# Minibinder variants against Lactococcus DnaD

The surface that the binder covered on the DNA replication protein DnaD from Lactococcus combined largely nonpolar strands with neighbouring helices and loops carrying polar and charged side chains. The binder, a chain of 64 residues in three helices, laid its second helix across this surface. Every structure and binding effect described here was computed, and however plausible, none was measured.

Target sequence: MNYYDEYSKGHLVLPNVILAHFSKLFPSAFDFLIWLYFFENQDIAPSEIAEKTGKKLSEVNLAIDNLSKFGAMKVTLIEIDGDMETFFDISPAFKHLDEILGGAVASSTPENEKVQEEGQLKELVSMFEAEMGMISPVQMEELRAWLFEDGYDFSLIKQALREAVLNRKVSLNYIKAILRNWKNDGVNSLQAIESRQMEREEAKRKKPQEDFYIPLDGPWNS

Starting binder: SPEDEALRQELLSIGKGLARYFRREGDEERAEAVAIIYMKAKSAQSSGDLELTREELKRFIASL

Each step made one change to the template, meaning the best design up to that point, and was judged against it.

## Step 1: Ala35→Trp

Ala35, in the binder's second helix, rested against the target strand at Val75, Thr76 and Leu77. Under Ala35→Trp, predicted binding was far worse. The variant could not be placed reliably on the target, probably because the large indole ring did not fit where a methyl group had let helix and strand lie close. The starting design remained the template.

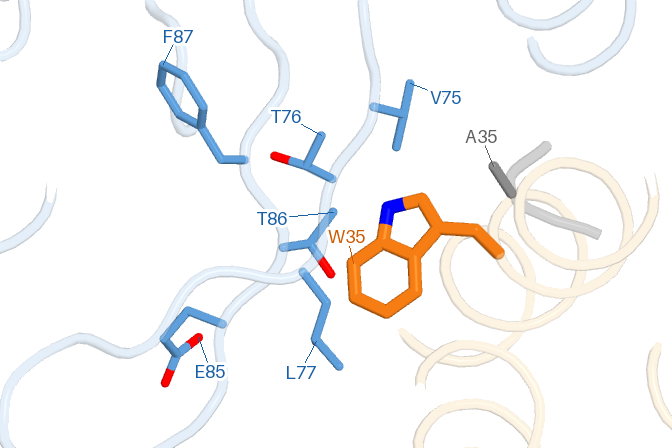
Ala35→Trp, with the old side chain gray, the new one orange and target residues, including Val75, Thr76 and Leu77, blue. Only one of the repeated predictions is pictured each time, with dashes for its possible hydrogen bonds; some don't hold up in repeat predictions, and the text doesn't count them.

## Step 2: Ala35→Gln

The same alanine, facing target residues Val75 to Leu77, became glutamine, which is slimmer and more flexible than tryptophan. Where this change was made, computed affinity fell sharply, and no dependable binding arrangement emerged. Flexibility apparently could not make up for added length in so tight a space.

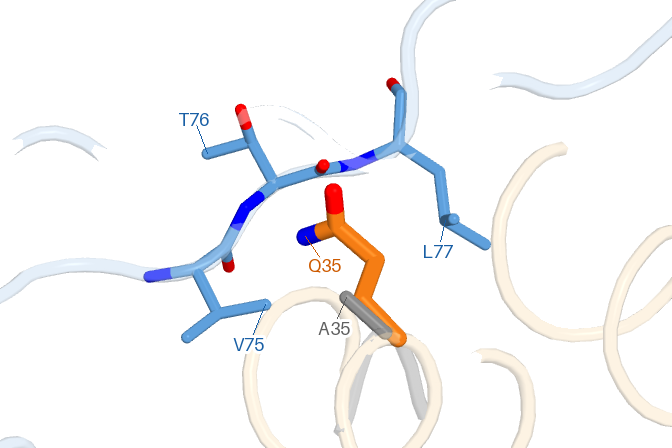
Ala35→Gln laid onto the earlier design's pose, beside target Val75, Thr76 and Leu77.

## Step 3: Tyr21→Phe

Tyr21, in the binder's first helix, had no lasting contact with the target. The binder bearing Tyr21→Phe was predicted to perform like the template. Phenylalanine also stayed clear of the target, suggesting that the hydroxyl mattered little to binding. The change was not carried forward.

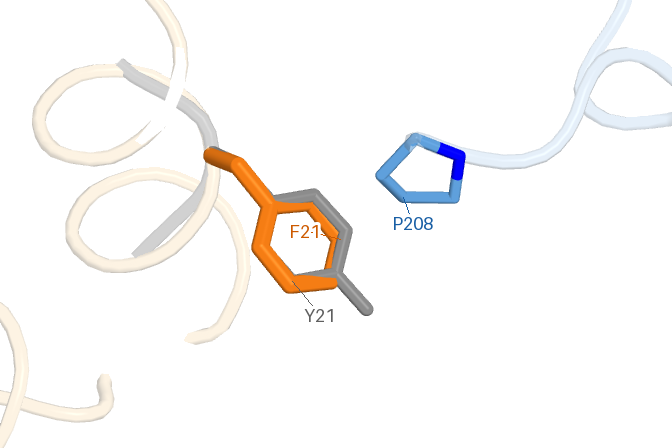
Tyr21→Phe near target Pro208, with the old binder laid onto the new pose.

## Step 4: Glu32→Phe

Glu32, in the binder's second helix, hydrogen-bonded to the target's Ser68 and Val75 backbone while lying against Lys74 and Val75. In silico, the Glu32→Phe variant's affinity declined steeply relative to the template.

The ring touched target Lys74 and Thr76, but the hydrogen bonds were gone, as was the salt bridge from binder Glu28 to Lys74. Binder Ile36 gained contact with target Asp65, and binder Met39 and Ser43 with target Asn61. These gains seemingly could not replace the lost polar anchoring.

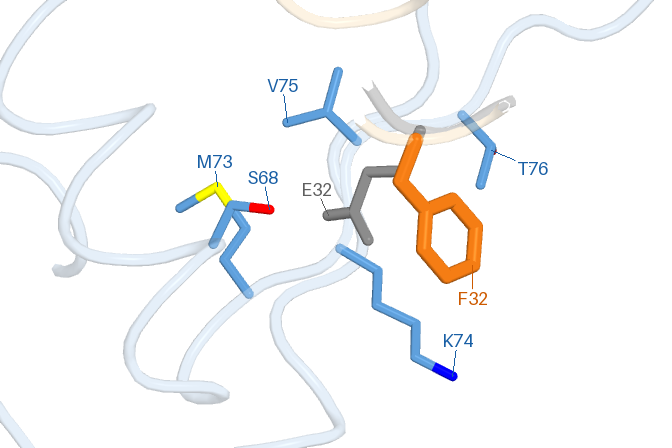
Glu32→Phe among target Ser68, Lys74, Val75 and Thr76.

## Step 5: Lys40→Arg

Lys40, in the binder's second helix, leaned on target Asn61 and formed a salt bridge with Asp65. When Lys40→Arg was evaluated, the binder was predicted to bind more weakly than the template. Arginine still touched Asn61 and hydrogen-bonded to its backbone, but lost the salt bridge. Although the charge was unchanged, the longer side chain probably positioned it less well.

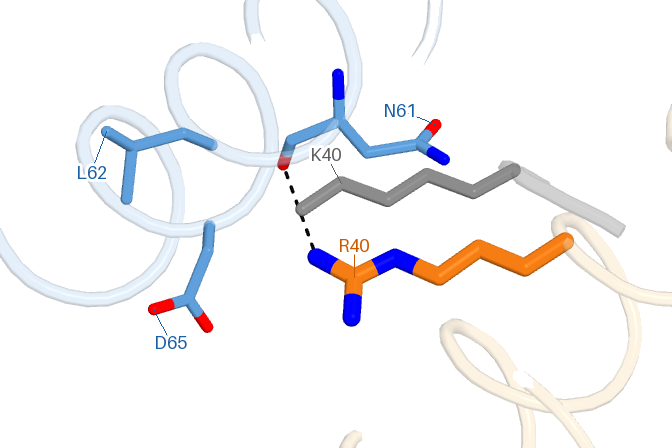
Lys40→Arg with target Asn61, Leu62 and Asp65.

## Step 6: Ala35→Tyr

Tyrosine, a flat ring with a polar tip, replaced the binder alanine that met target Val75, Thr76 and Leu77. Under this change, modelled binding was much worse, and the binder found no trustworthy placement. Three chemically different replacements had fared alike, pointing to size as the likely problem.

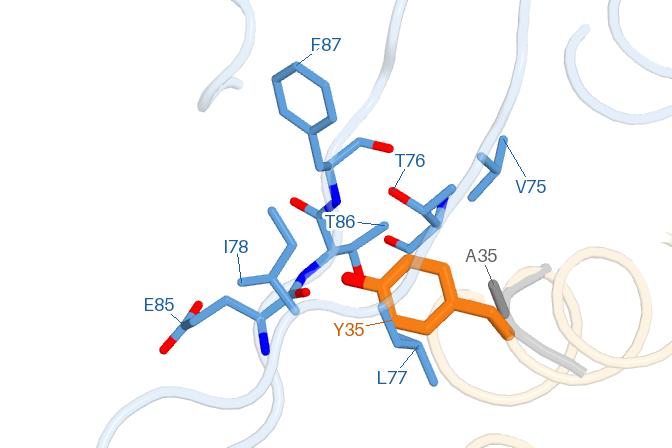
Ala35→Tyr laid onto the earlier design's pose, near target Val75 to Ile78 and Glu85 to Phe87.

## Step 7: Ala33→Arg

Ala33 sat in the binder's second helix without consistently touching the target. Where Ala33→Arg was made, predicted affinity climbed, and the variant became the template. Arginine had no regular partner on the target either, so the contacts did not explain the gain. Longer-range electrostatics were one possible cause.

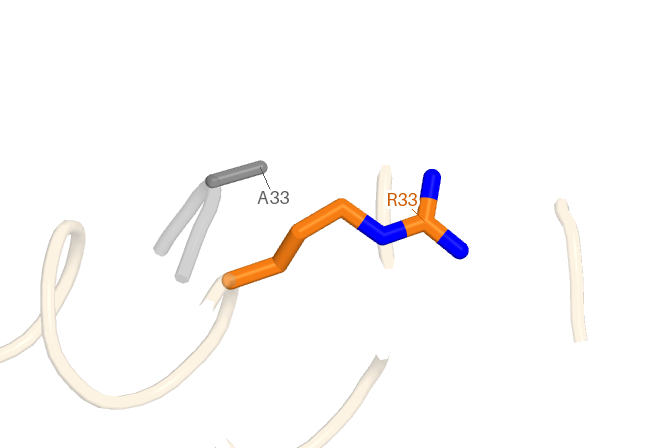
Ala33→Arg, with no target residue near enough to be drawn.

## Step 8: Ser43→Asp

Ser43, near the end of the binder's second helix, only grazed target Pro46, Ser47, Leu57 and Asn61. The binder bearing Ser43→Asp outperformed the template in predicted binding.

Aspartate settled against target Ser47 and hydrogen-bonded to its side chain and backbone, while binder Arg33 gained a hydrogen bond to target Ser68. Ser47 lay at the start of a helix, where exposed backbone amides commonly welcome a carboxylate, and this probably contributed. The template now carried Ala33→Arg/Ser43→Asp.

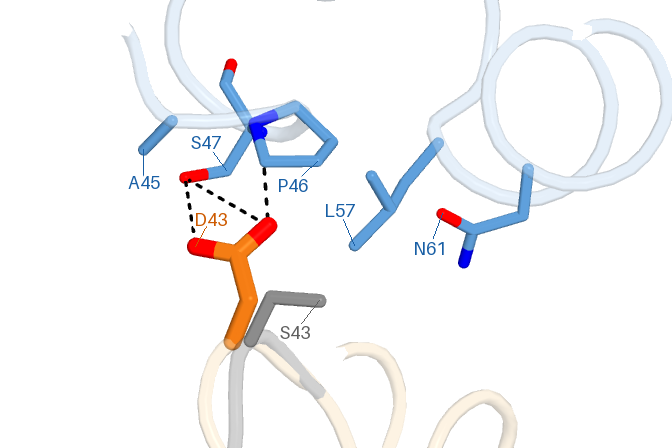
Ser43→Asp with target Pro46, Ser47, Leu57 and Asn61.

## Step 9: Ala19→Gly

Ala19, in the binder's first helix, brushed target Leu77. In silico, the Ala19→Gly variant's affinity was on par with the template. Glycine gave up that contact, while binder Leu7 reached target Pro219 and binder Glu10 reached target Pro215 and Gly218. These shifts apparently had little net value, and alanine was retained.

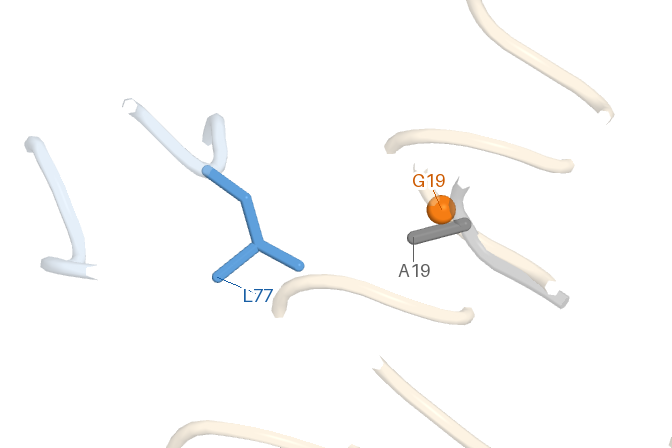
Ala19→Gly beside target Leu77.

## Step 10: Asp49→Leu

Asp49, at the start of the binder's third helix, made only glancing contact with target Leu57. On evaluation, the Asp49→Leu binder was expected to bind more weakly than the template.

Leucine lay against target Leu57 and Ser58, but binder Arg33 lost its hydrogen bond to target Ser68. Aspartate often stabilizes the start of a helix, so the added nonpolar contact may also have come at a cost to the binder's fold.

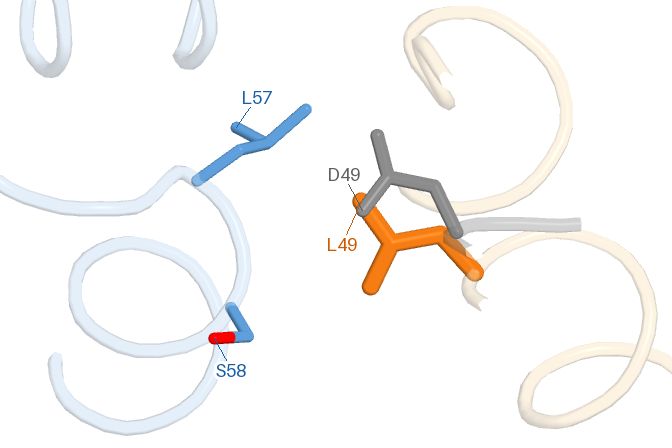
Asp49→Leu next to target Leu57 and Ser58.

## Step 11: Leu18→Met

Leu18, in the binder's first helix, sat against target Ile214. Under Leu18→Met, predicted binding was essentially unaffected. The more flexible methionine did not hold that contact, which suggested that it had contributed little. The template kept leucine.

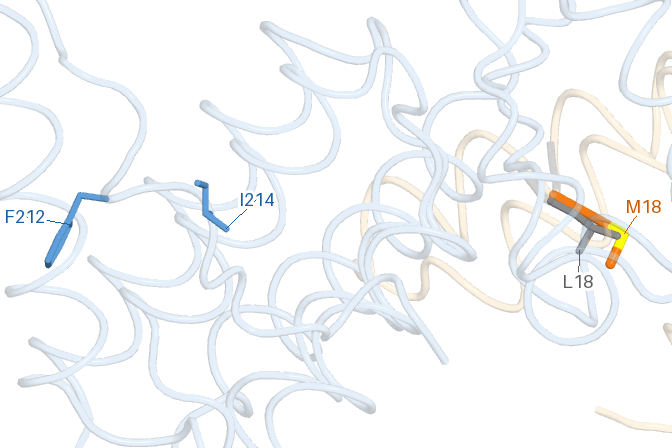
Leu18→Met with target Phe212 and Ile214.

## Step 12: Leu7→Ser

Leu7, early in the binder's first helix, just reached target Trp220. Where Leu7→Ser was made, computed affinity was roughly preserved. The small, polar serine made no persistent target contact, so the leucine's light touch was probably dispensable. The template stayed unchanged.

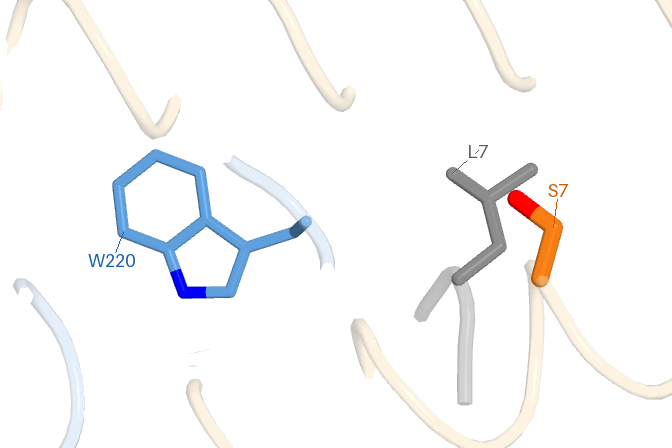
Leu7→Ser near target Trp220.

## Step 13: Tyr38→Phe

Tyr38, in the binder's second helix, nestled against target Leu77 and Met84. The binder bearing Tyr38→Phe performed like the template in the predictions. Phenylalanine kept the same partners, implying that the ring mattered more than the hydroxyl on this nonpolar patch. Tyrosine was retained.

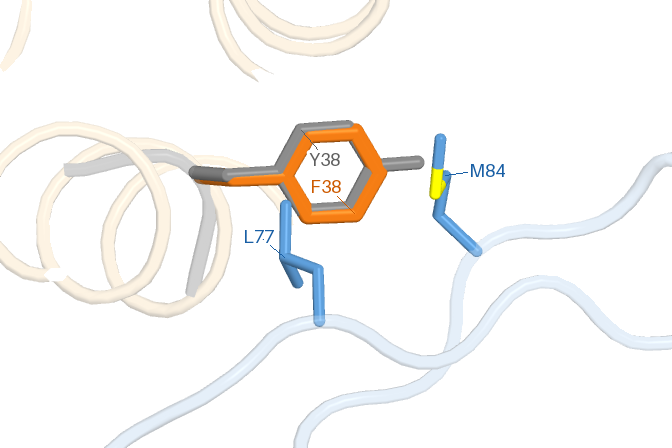
Tyr38→Phe with target Leu77 and Met84.

## Step 14: Ile36→Asn

Ile36, in the binder's second helix, made nonpolar contact with target Val75. In silico, the Ile36→Asn variant's affinity dropped far below the template's. The complex was too uncertain for new contacts to be read. Asparagine probably removed hydrophobic packing and put an amide where it lacked hydrogen-bond partners.

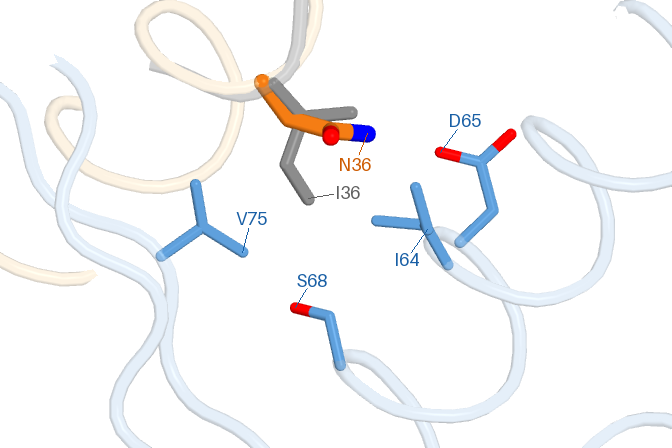
Ile36→Asn laid onto the earlier design's pose, among target Ile64, Asp65, Ser68 and Val75.

## Step 15: Lys58→Glu

Lys58, in the binder's third helix, skimmed target Trp220 and Asn221. When Lys58→Glu was evaluated, the binder was predicted to bind about as strongly as the template. Glutamate did not engage the target, and the position seemed too peripheral for a charge reversal to matter. The change was not adopted.

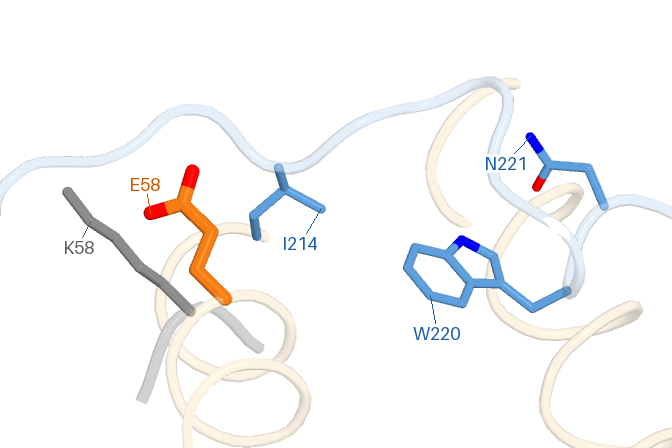
Lys58→Glu near target Ile214, Trp220 and Asn221.

## Step 16: Met39→Arg

Met39, in the binder's second helix, fitted among target Pro46, Ile64, Thr86 and Phe88. Under Met39→Arg, modelled binding was far worse. Arginine lost Ile64 while keeping the other partners, and binder Asp43 lost its hydrogen bonds and packing with target Ser47. A charge in this mostly nonpolar pocket was probably costly and may have displaced the next helical turn.

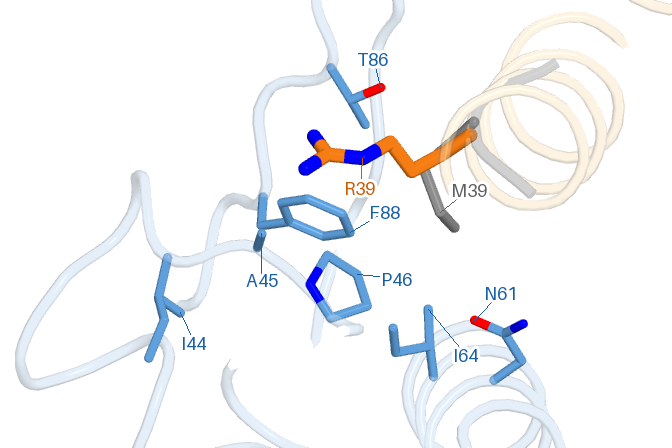
Met39→Arg among target Pro46, Ile64, Thr86 and Phe88.

## Final design: Ala33→Arg/Ser43→Asp

The best design overall carried Ala33→Arg/Ser43→Asp. It was predicted to bind far better than the starting design, and its interface was modelled with confidence.

Final sequence: SPEDEALRQELLSIGKGLARYFRREGDEERAERVAIIYMKAKDAQSSGDLELTREELKRFIASL

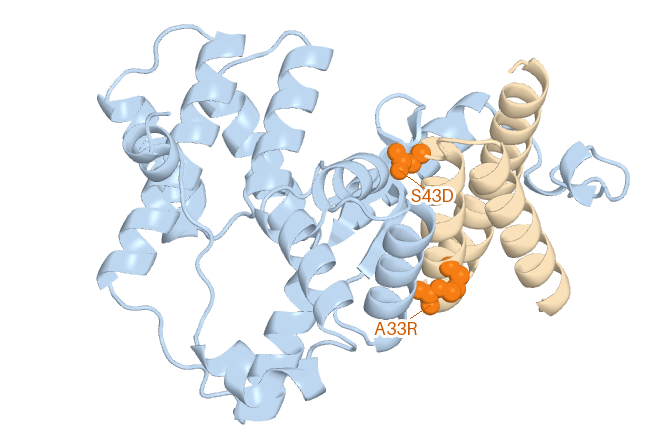
The whole final complex, with the target pale blue, the binder pale orange and the changed side chains, Arg33 and Asp43, as orange spheres.

## What DnaD wanted from a binder

The predictions favored a close-fitting second helix with a nonpolar centre. On the binder, that meant a small alanine at 35 against the target strand, hydrophobic isoleucine at 36 and uncharged methionine at 39. Either tyrosine or phenylalanine served at 38.

Around this centre, they favored well-placed polar groups: binder Glu32 for target Ser68 and the Val75 backbone, binder Lys40 for target Asp65, and binder Asp43 for target Ser47. Arginine was preferred to alanine at 33, for less certain reasons. Binder positions 7, 18, 19, 21 and 58 each tolerated the one change tried, without benefit.

The predictions weighed most heavily against bulk at 35, a polar amide at 36, a positive charge at 39 and a nonpolar ring at 32. Arginine at 40 and leucine at 49 were also disfavored, each adding a contact while an existing polar interaction was lost.